The binder covered a loop-rich surface of a thioredoxin from Betaproteobacteria, where a tryptophan and its hydrophobic neighbours lay beside a stretch of acidic residues. All structures and binding outcomes here were computed, and no measured affinities back them.

Target sequence: MSISPQLSPTQPAIQGVVACLCAGWCTTCEAFRPAFAALAQAHPEWRFVWVDIEDHADALETAPGGAPDIDNFPTLLLSQPGGQGFWGTILPQAPLVERLLRQGEQGRLPRLTQAGLAEVVTALAESPDCQP

Starting minibinder sequence: MSKEEFKKLFKKYFKMFLKNSKDIKIIKFSEEIIEKLFEIFYNSGDDDDEGLDKFLRRKLKKYKKLVEKVKKFLRFIKRKFKRLKRREREKQ

A model of the two together, with the target as the first chain:
């Protein structure tokens, strides 16, 4: 396995942010994280963020309406600069995430109604423990 | 929601947690233990986990990582209950 250079923190992700919201007690999330990290290396045009919703609960509560009520994991957020995105529970499978990334690159994602949450999650991308 | 409604919901989520946490399978939580945990949990403050910590360390002794995992889950539930209370007020 080769280690690729990390994307510079100051280099913008052209397409947007893709975040996986999970809980540290969830075994499905633990099993998915390596695949999410591999996706991040394969798709440098997106900023990948890993959000443990308990570790970052205070930040998430600052979103309008408070932290999202998540009952199923993983939950994925895609947010593009033009206001398009995706919010929902996904099967923890890399090809499904890649399909959503392709839809975003093609301008086919709908309007994201969770814009405030997306701002909070985007800010979390700078935190060391939110790296994929 | 009443205390009994919260207790029912707590038990539901705790059983889901146990079912979905392979590393905790080796430890059996009886209904009586889950209810005692709920009582300690329900009466604890947001920043006060001393009683929870003592109870969990006694129950889980050798499994220190599981204590932290259960505590993370309990914080998740406490926040979920707080959000449910907030949403009920917003509907009024």
């Amino acid at each position: 396995m080769s280690i690729s250079p990390q994307l510079s923190p100051t280099q913008p992700a052209i397409q947007g942010v893709v975040a996986c919201l999970c809980a540290g007690w969830c075994t499905t999330c633990e099993a998915f994280r390596p695949a999410f990290a591999a996706l991040a290396q394969a798709h440098p045009e997106w900023r990948f963020v890993w959000v443990d919703i308990e570790d970052h609960a205070d930040a998430l509560e600052t979103a309008p309406g408070g932290a999202p009520d998540i009952d199923n994991f993983p939950t994925l957020l895609l947010s593009q600069p033009g206001g398009q995105g995706f919010w929902g529970t996904i099967l923890p499978q890399a090809p499904l995430v890649e399909r959503l990334l392709r839809q975003g690159e093609q301008g086919r994602l709908p309007r994201l109604t969770q814009a405030g949450l997306a701002e909070v999650v985007t800010a979390l991308a700078e935190s060391p423990d939110c790296q994929p | 929601m009443s205390k009994e409604e919260f207790k029912k919901l707590f038990k539901k989520y705790f059983k889901m947690f146990l079912k979905n946490s392979k590393d905790i399978k080796i430890i059996k939580f009886s209904e009586e233990i889950i209810e005692k945990l709920f009582e300690i949990f329900y009466n604890s403050g947001d920043d006060d986990d001393e009683g929870l910590d003592k109870f969990l360390r006694r129950k889980l002794k050798k499994y220190k990582k599981l204590v932290e995992k259960v505590k993370k889950f309990l914080r998740f539930i406490k926040r979920k209950f707080k959000r449910l209370k907030r949403r009920e007020r917003e509907k009024q």

The 92-residue binder met the target mainly through helices 1 and 5. Its F17, F73 and F76 gathered around target W25, while lysines and arginines along helix 5 paired with target carboxylates. Each variant was made from, and compared with, the best design so far, called the parent.

## Variant 1

For the F17W, K72R and R75K variant, predicted affinity declined. In the parent, binder F17 in helix 1 lay against target W25. On helix 5, K72 formed salt bridges with target D52 and D55, and R75 only grazed target E54. The variant had no reliable pose. Both charges were conserved, making the bulkier ring at 17 a plausible but unproven cause.

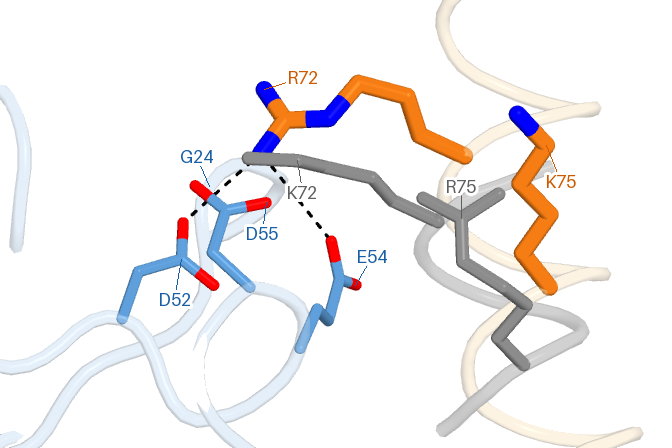
Binder K72R and R75K near target G24, D52, E54 and D55, with old side chains gray, new ones orange and target residues blue. In every panel, a dashed line is a polar contact in that particular model; the text counts only contacts that most of the models share.

## Variant 2

The takeaway for Y13E, N20F and R79A was that predicted binding deteriorated. In helix 1, Y13 had hydrogen-bonded to target D71, and N20 had made a backbone hydrogen bond with target T27. In helix 5, R79 had paired with target E54 and touched A57. No dependable complex emerged. Charge repulsion at 13, crowding at 20 or the lost salt bridge could each have contributed.

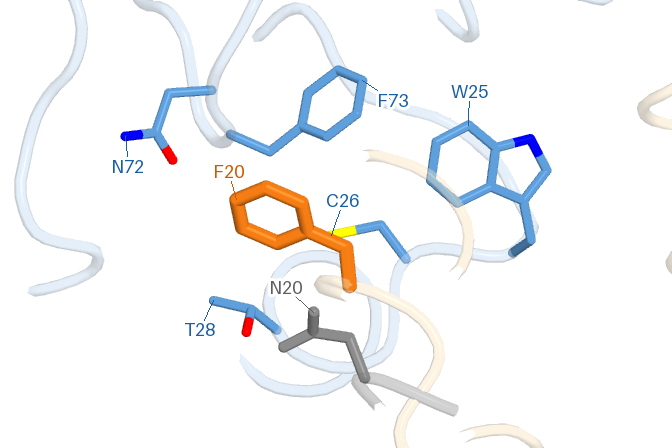
Binder N20F beside target W25, C26, T28, N72 and F73.

## Variant 3

Together, F73I and R87Q decreased the binder's predicted affinity. These helix 5 substitutions removed an aromatic ring that packed against target W25 and a positive charge that paired with target D69. The variant could not be placed with confidence, and the effects of the two changes could not be separated.

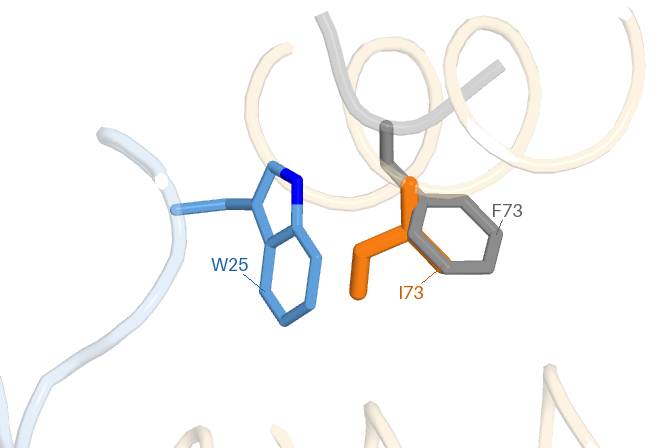
Binder F73I next to target W25.

## Variant 4

Introducing K72H, R79Y and R83F left modelled binding about steady. The three helix 5 residues gave up salt bridges to target D52, D55, E54 and E61. Instead, H72 touched target W25 and hydrogen-bonded to E54, Y79 packed against target I53 and A67 and bonded to the P68 backbone, and F83 rested on target P68 and D69. Binder R75 took over the pairing with E54. The new contacts apparently offset the lost ones, and the parent was retained.

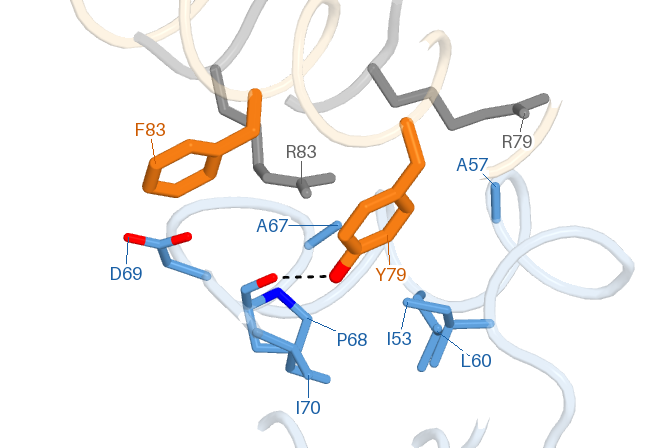
Binder R79Y and R83F among target I53, A57, A67, P68 and D69.

## Variant 5

With S21N in the sequence, predicted affinity was roughly unchanged. Binder S21, in the loop after helix 1, had hydrogen-bonded to the backbone of target W25. Asparagine can also donate such a bond, but the variant's pose was too uncertain to show one, so the tie was doubtful. Serine stayed.

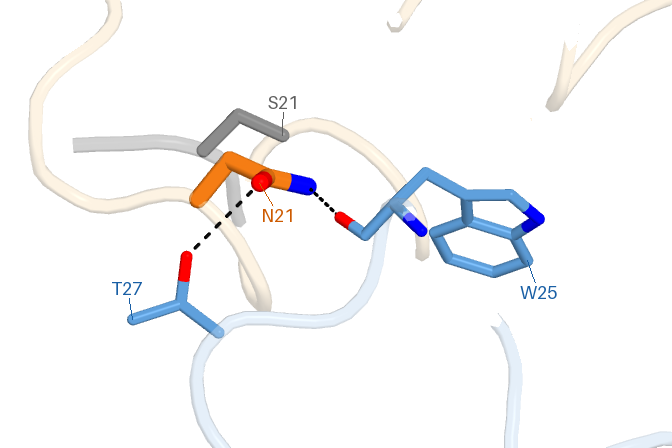
Binder S21N near target W25 and T27.

## Variant 6

For the F73Y and R87M variant, computed affinity fell. Tyrosine kept the ring that faced target W25 but added a hydroxyl, which is costly to bury without a partner. Methionine could not reproduce the salt bridge from binder R87 to target D69. No trustworthy pose was available to distinguish these explanations.

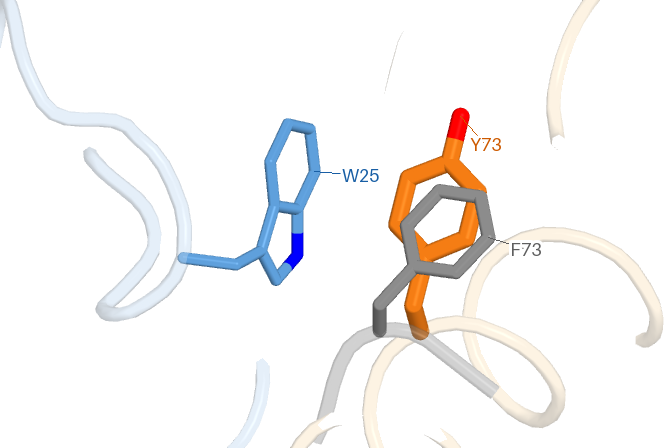
Binder F73Y alongside target W25.

## Variant 7

For K72R alone, predicted binding held steady. Arginine made the same salt bridges to target D52 and D55 as lysine, which was retained. This suggested that the loss in variant 1 involved F17W or R75K.

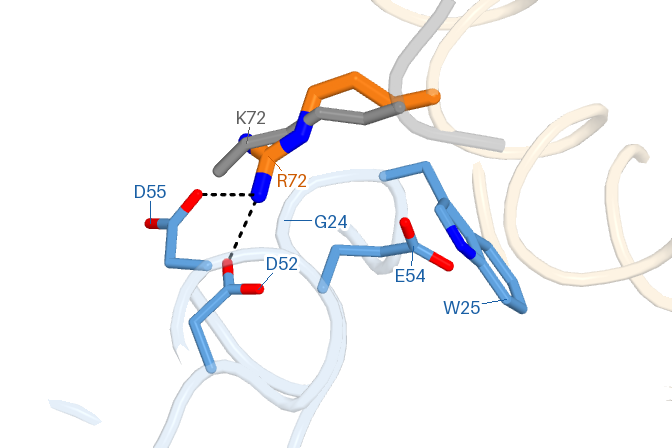
Binder K72R near target W25, D52, E54 and D55.

## Variant 8

The K69A and F76M changes lowered the binder's predicted affinity. On helix 5, K69 had leaned on target W25 and paired with E30, while F76 had packed against target W25, I53, E54 and F73. Alanine removed reach and charge, and methionine replaced a rigid ring with a flexible chain. Either could explain why no convincing pose remained.

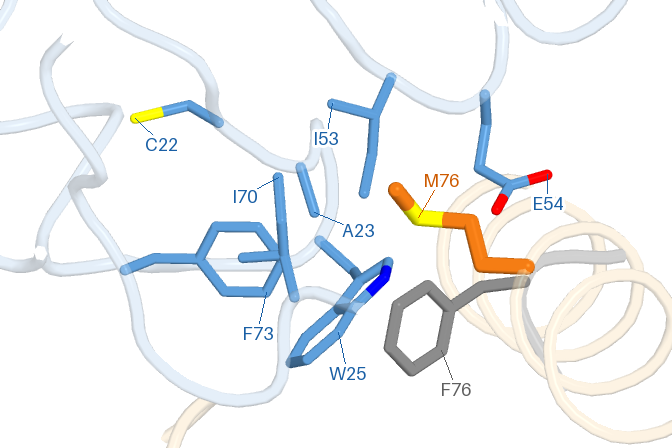
Binder F76M near target W25, I53, E54 and F73, with the variant laid onto the earlier design's pose.

## Variant 9

Introducing F76L by itself gave looser predicted binding. Leucine kept the position hydrophobic, yet the binder no longer settled into a reliable pose. The patch formed by target W25, I53 and F73 seemed to need a broader, flatter side chain, which would also fit the methionine result.

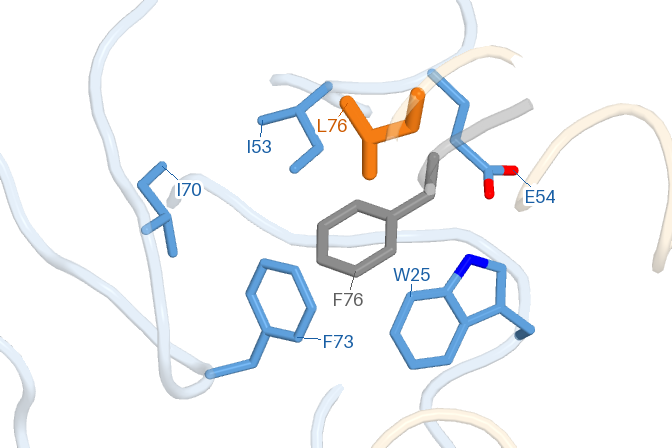
Binder F76L facing target W25, I53, E54, I70 and F73.

## Variant 10

Once N20V was in place, predicted affinity was higher. Valine, at the end of helix 1, kept the backbone bond with target T27, packed against target W25 and C26, and made main-chain hydrogen bonds with the backbones of T27 and T28. A compact nonpolar group probably let the two chains sit closer, which the large phenylalanine in variant 2 may not have allowed. This became the parent.

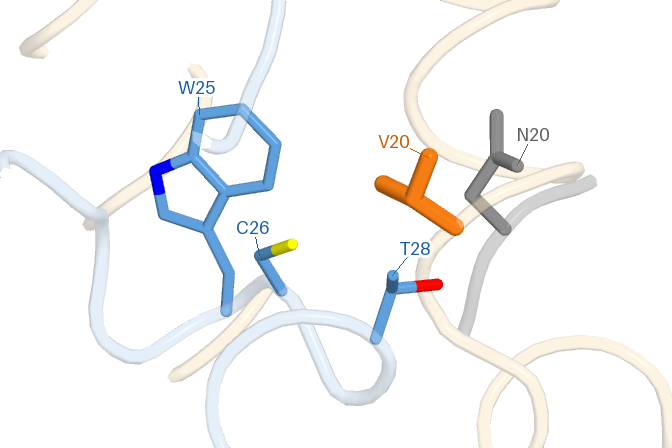
Binder N20V beside target W25, C26 and T28.

## Variant 11

For the F76W variant, predicted affinity improved. Tryptophan packed against target W25, I53 and F73, as phenylalanine had, although a backbone hydrogen bond with target E54 and the salt bridge from binder K80 to target D69 were lost. The larger ring presumably covered the hydrophobic patch more fully, in keeping with the poorer leucine and methionine variants. W76 was carried forward.

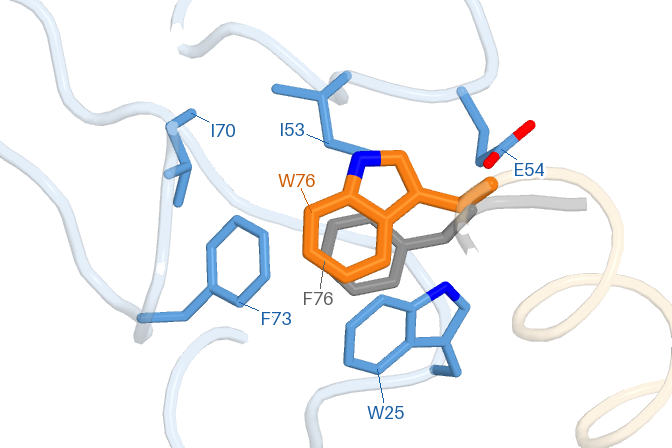
Binder F76W facing target W25, I53, E54, I70 and F73.

## Variant 12

The result for Y13N, M16N and K72M was that predicted binding deteriorated sharply. N13 barely reached target D71, losing tyrosine's hydrogen bond. In helix 1, M16 had packed against target W25, N72 and F73, whereas N16 hydrogen-bonded to target N72 and the D71 backbone and left both aromatics. Binder residue 72 shifted from target E54 to G24. New polar contacts, including some from binder K80 and R83, apparently could not replace the lost packing.

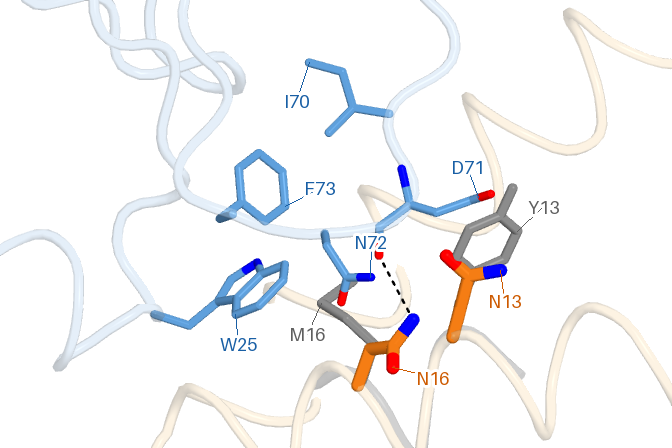
Binder M16N and Y13N near target W25, I70, D71, N72 and F73.

## Variant 13

Within the binder, the F73L change greatly decreased predicted affinity. Without the ring that had met target W25, no credible pose was found. Unlike the isoleucine and tyrosine variants, this one isolated the position. All three were consistent with a snug site suited to phenylalanine's shape and lack of polar groups.

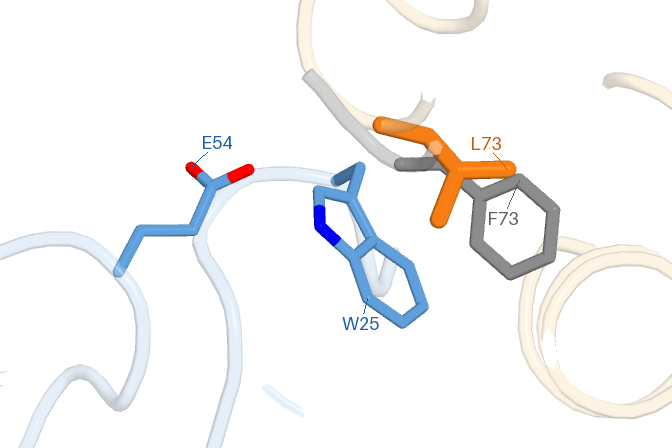
Binder F73L near target W25 and E54.

## Variant 14

Introducing R79K gave much looser modelled binding, despite the conserved charge. Arginine had rested on target A57, while lysine made no lasting contact. Elsewhere, binder Y13 switched from target D71 to D69, W76 left target F73, K80 lost its bond to the target I70 backbone, and R87 gained a salt bridge to target E61. A long side chain with a flat end may have steadied the pose, as tyrosine perhaps did in variant 4.

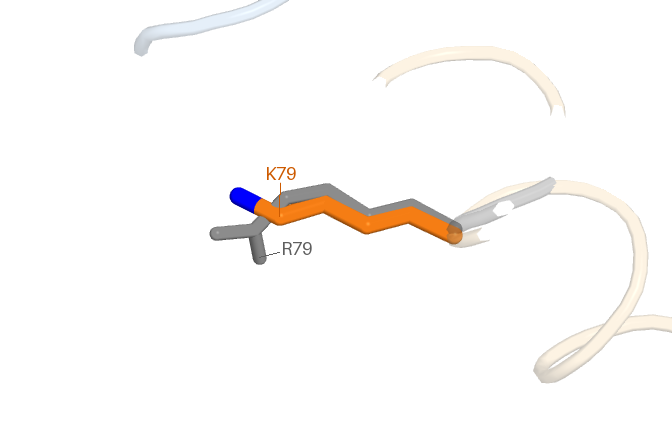
Binder R79K, with the old binder laid onto the new pose and no target residue close enough to draw.

## Variant 15

With K54S and K72M in the sequence, predicted affinity rose. Position 54, in helix 4, stayed clear of the target. M72 packed against target G24, where the lack of a side chain leaves room, instead of touching E54 as lysine had. Binder R79 regained its salt bridge to target E54, and R87 bonded to the target A67 backbone. Neither substitution could be credited alone, and both were kept. K72M's presence here pointed to the helix 1 changes as the likelier problem in variant 12.

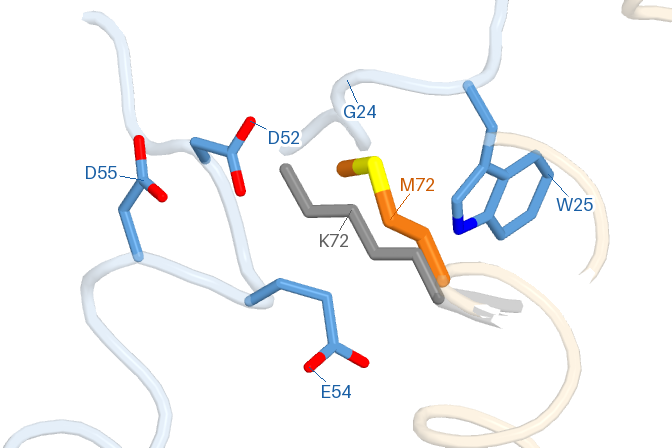
Binder K72M near target G24, W25, D52, E54 and D55.

## Variant 16

For the Y13H, K22P and L84K variant, predicted affinity improved. H13 preserved the hydrogen bond to target D71. P22, in helix 2, gave up a backbone bond with target T27, but binder S21, D23 and K69 all gained bonds to that threonine. On helix 5, K84 paired with target D69, which leucine could not do, while R87 let go of it. Binder V20 and W76 each lost a backbone bond. The rearranged polar network seemed a net benefit, and all three substitutions entered the parent.

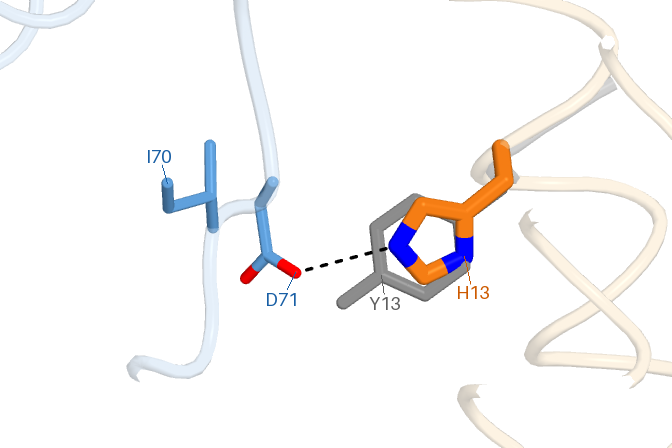
Binder Y13H beside target I70 and D71.

## Variant 17

The upshot of K12F was that predicted binding deteriorated greatly. Binder K12 in helix 1 had formed a salt bridge with target D71. Phenylalanine merely lay against that carboxylate, probably shielding it from water without balancing its charge. Binder S21 also lost its bond to the target T27 backbone.

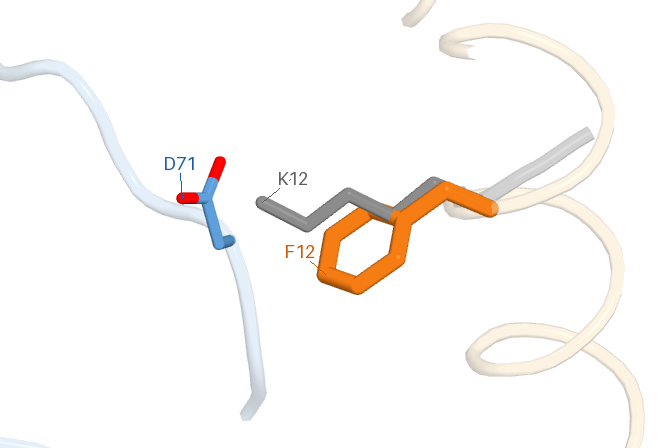
Binder K12F next to target D71.

## Variant 18

The M16A, F17I and R83K changes strongly reduced the binder's predicted affinity. M16 had spanned target W25, D71, N72 and F73, F17 had touched W25, and R83 had paired with target E61. The variant yielded no reliable pose. Stripping packing from around W25 was a likely cause, although lysine's shorter reach at 83 could have contributed.

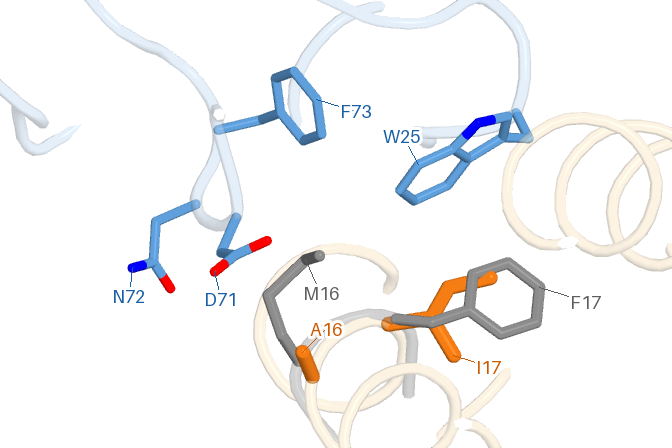
Binder M16A and F17I near target W25, D71, N72 and F73.

## Variant 19

Introducing L9I left predicted binding about the same. Neither side chain at this helix 1 position made sustained contact with the target. Binder H13 gained some packing against target D71 with no evident benefit, and leucine was retained.

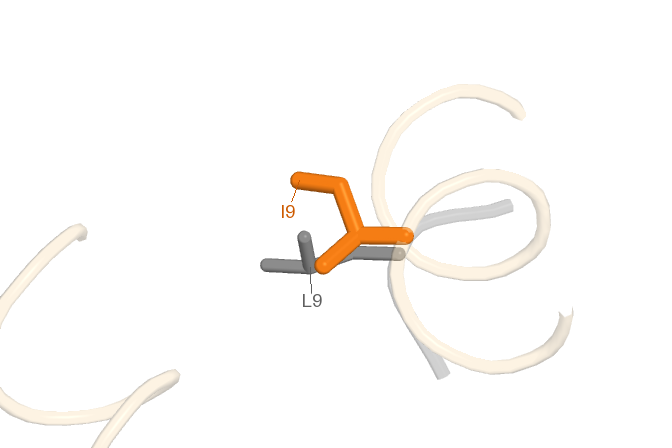
Binder L9I, with no target residue close enough to draw.

## What the predictions favored

The best design was variant 16, carrying Y13H, N20V, K22P, K54S, K72M, F76W and L84K. It had a confidently modelled interface and was predicted to bind far better than the start.

Final sequence: MSKEEFKKLFKKHFKMFLKVSPDIKIIKFSEEIIEKLFEIFYNSGDDDDEGLDSFLRRKLKKYKKLVEKVKMFLRWIKRKFKRKKRREREKQ

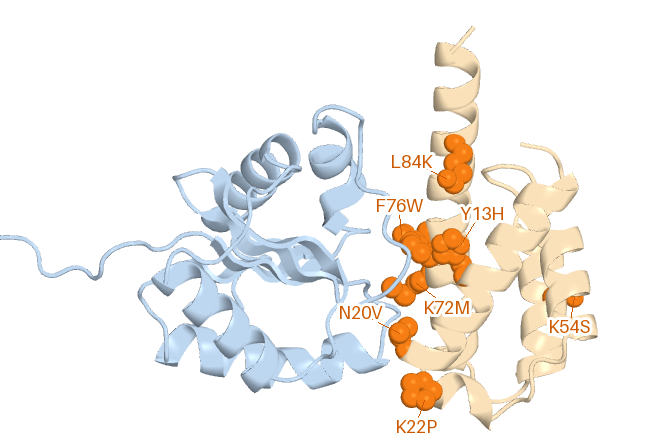
The final complex, with the target pale blue, the binder pale orange and side chains that differ from the start as orange spheres.

Above all, the predictions favored a nonpolar enclosure for target W25. Single substitutions supported a compact valine at binder position 20, phenylalanine at 73, and a large aromatic at 76, where tryptophan also covered target I53 and F73. Binder M16, F17 and M72 completed the enclosure, though they were tested only in combinations.

Around this core, the models favored positive charges and hydrogen-bond donors facing the acidic rim: binder K12 and H13 at target D71, K80 and K84 near target D69, and R83 at target E61. Binder R79 lay against target A57, while the backbone of V20 and the polar residues S21 and D23 held the target's T27–T28 segment.

The changes to avoid, by these predictions, were aliphatic replacements for the rings at binder 73 and 76, an uncharged ring at 12, lysine at 79 and, less certainly, short side chains at 16. Some rim salt bridges could be traded for packing, but neither matching charge nor matching hydrophobicity ensured that a replacement would fit.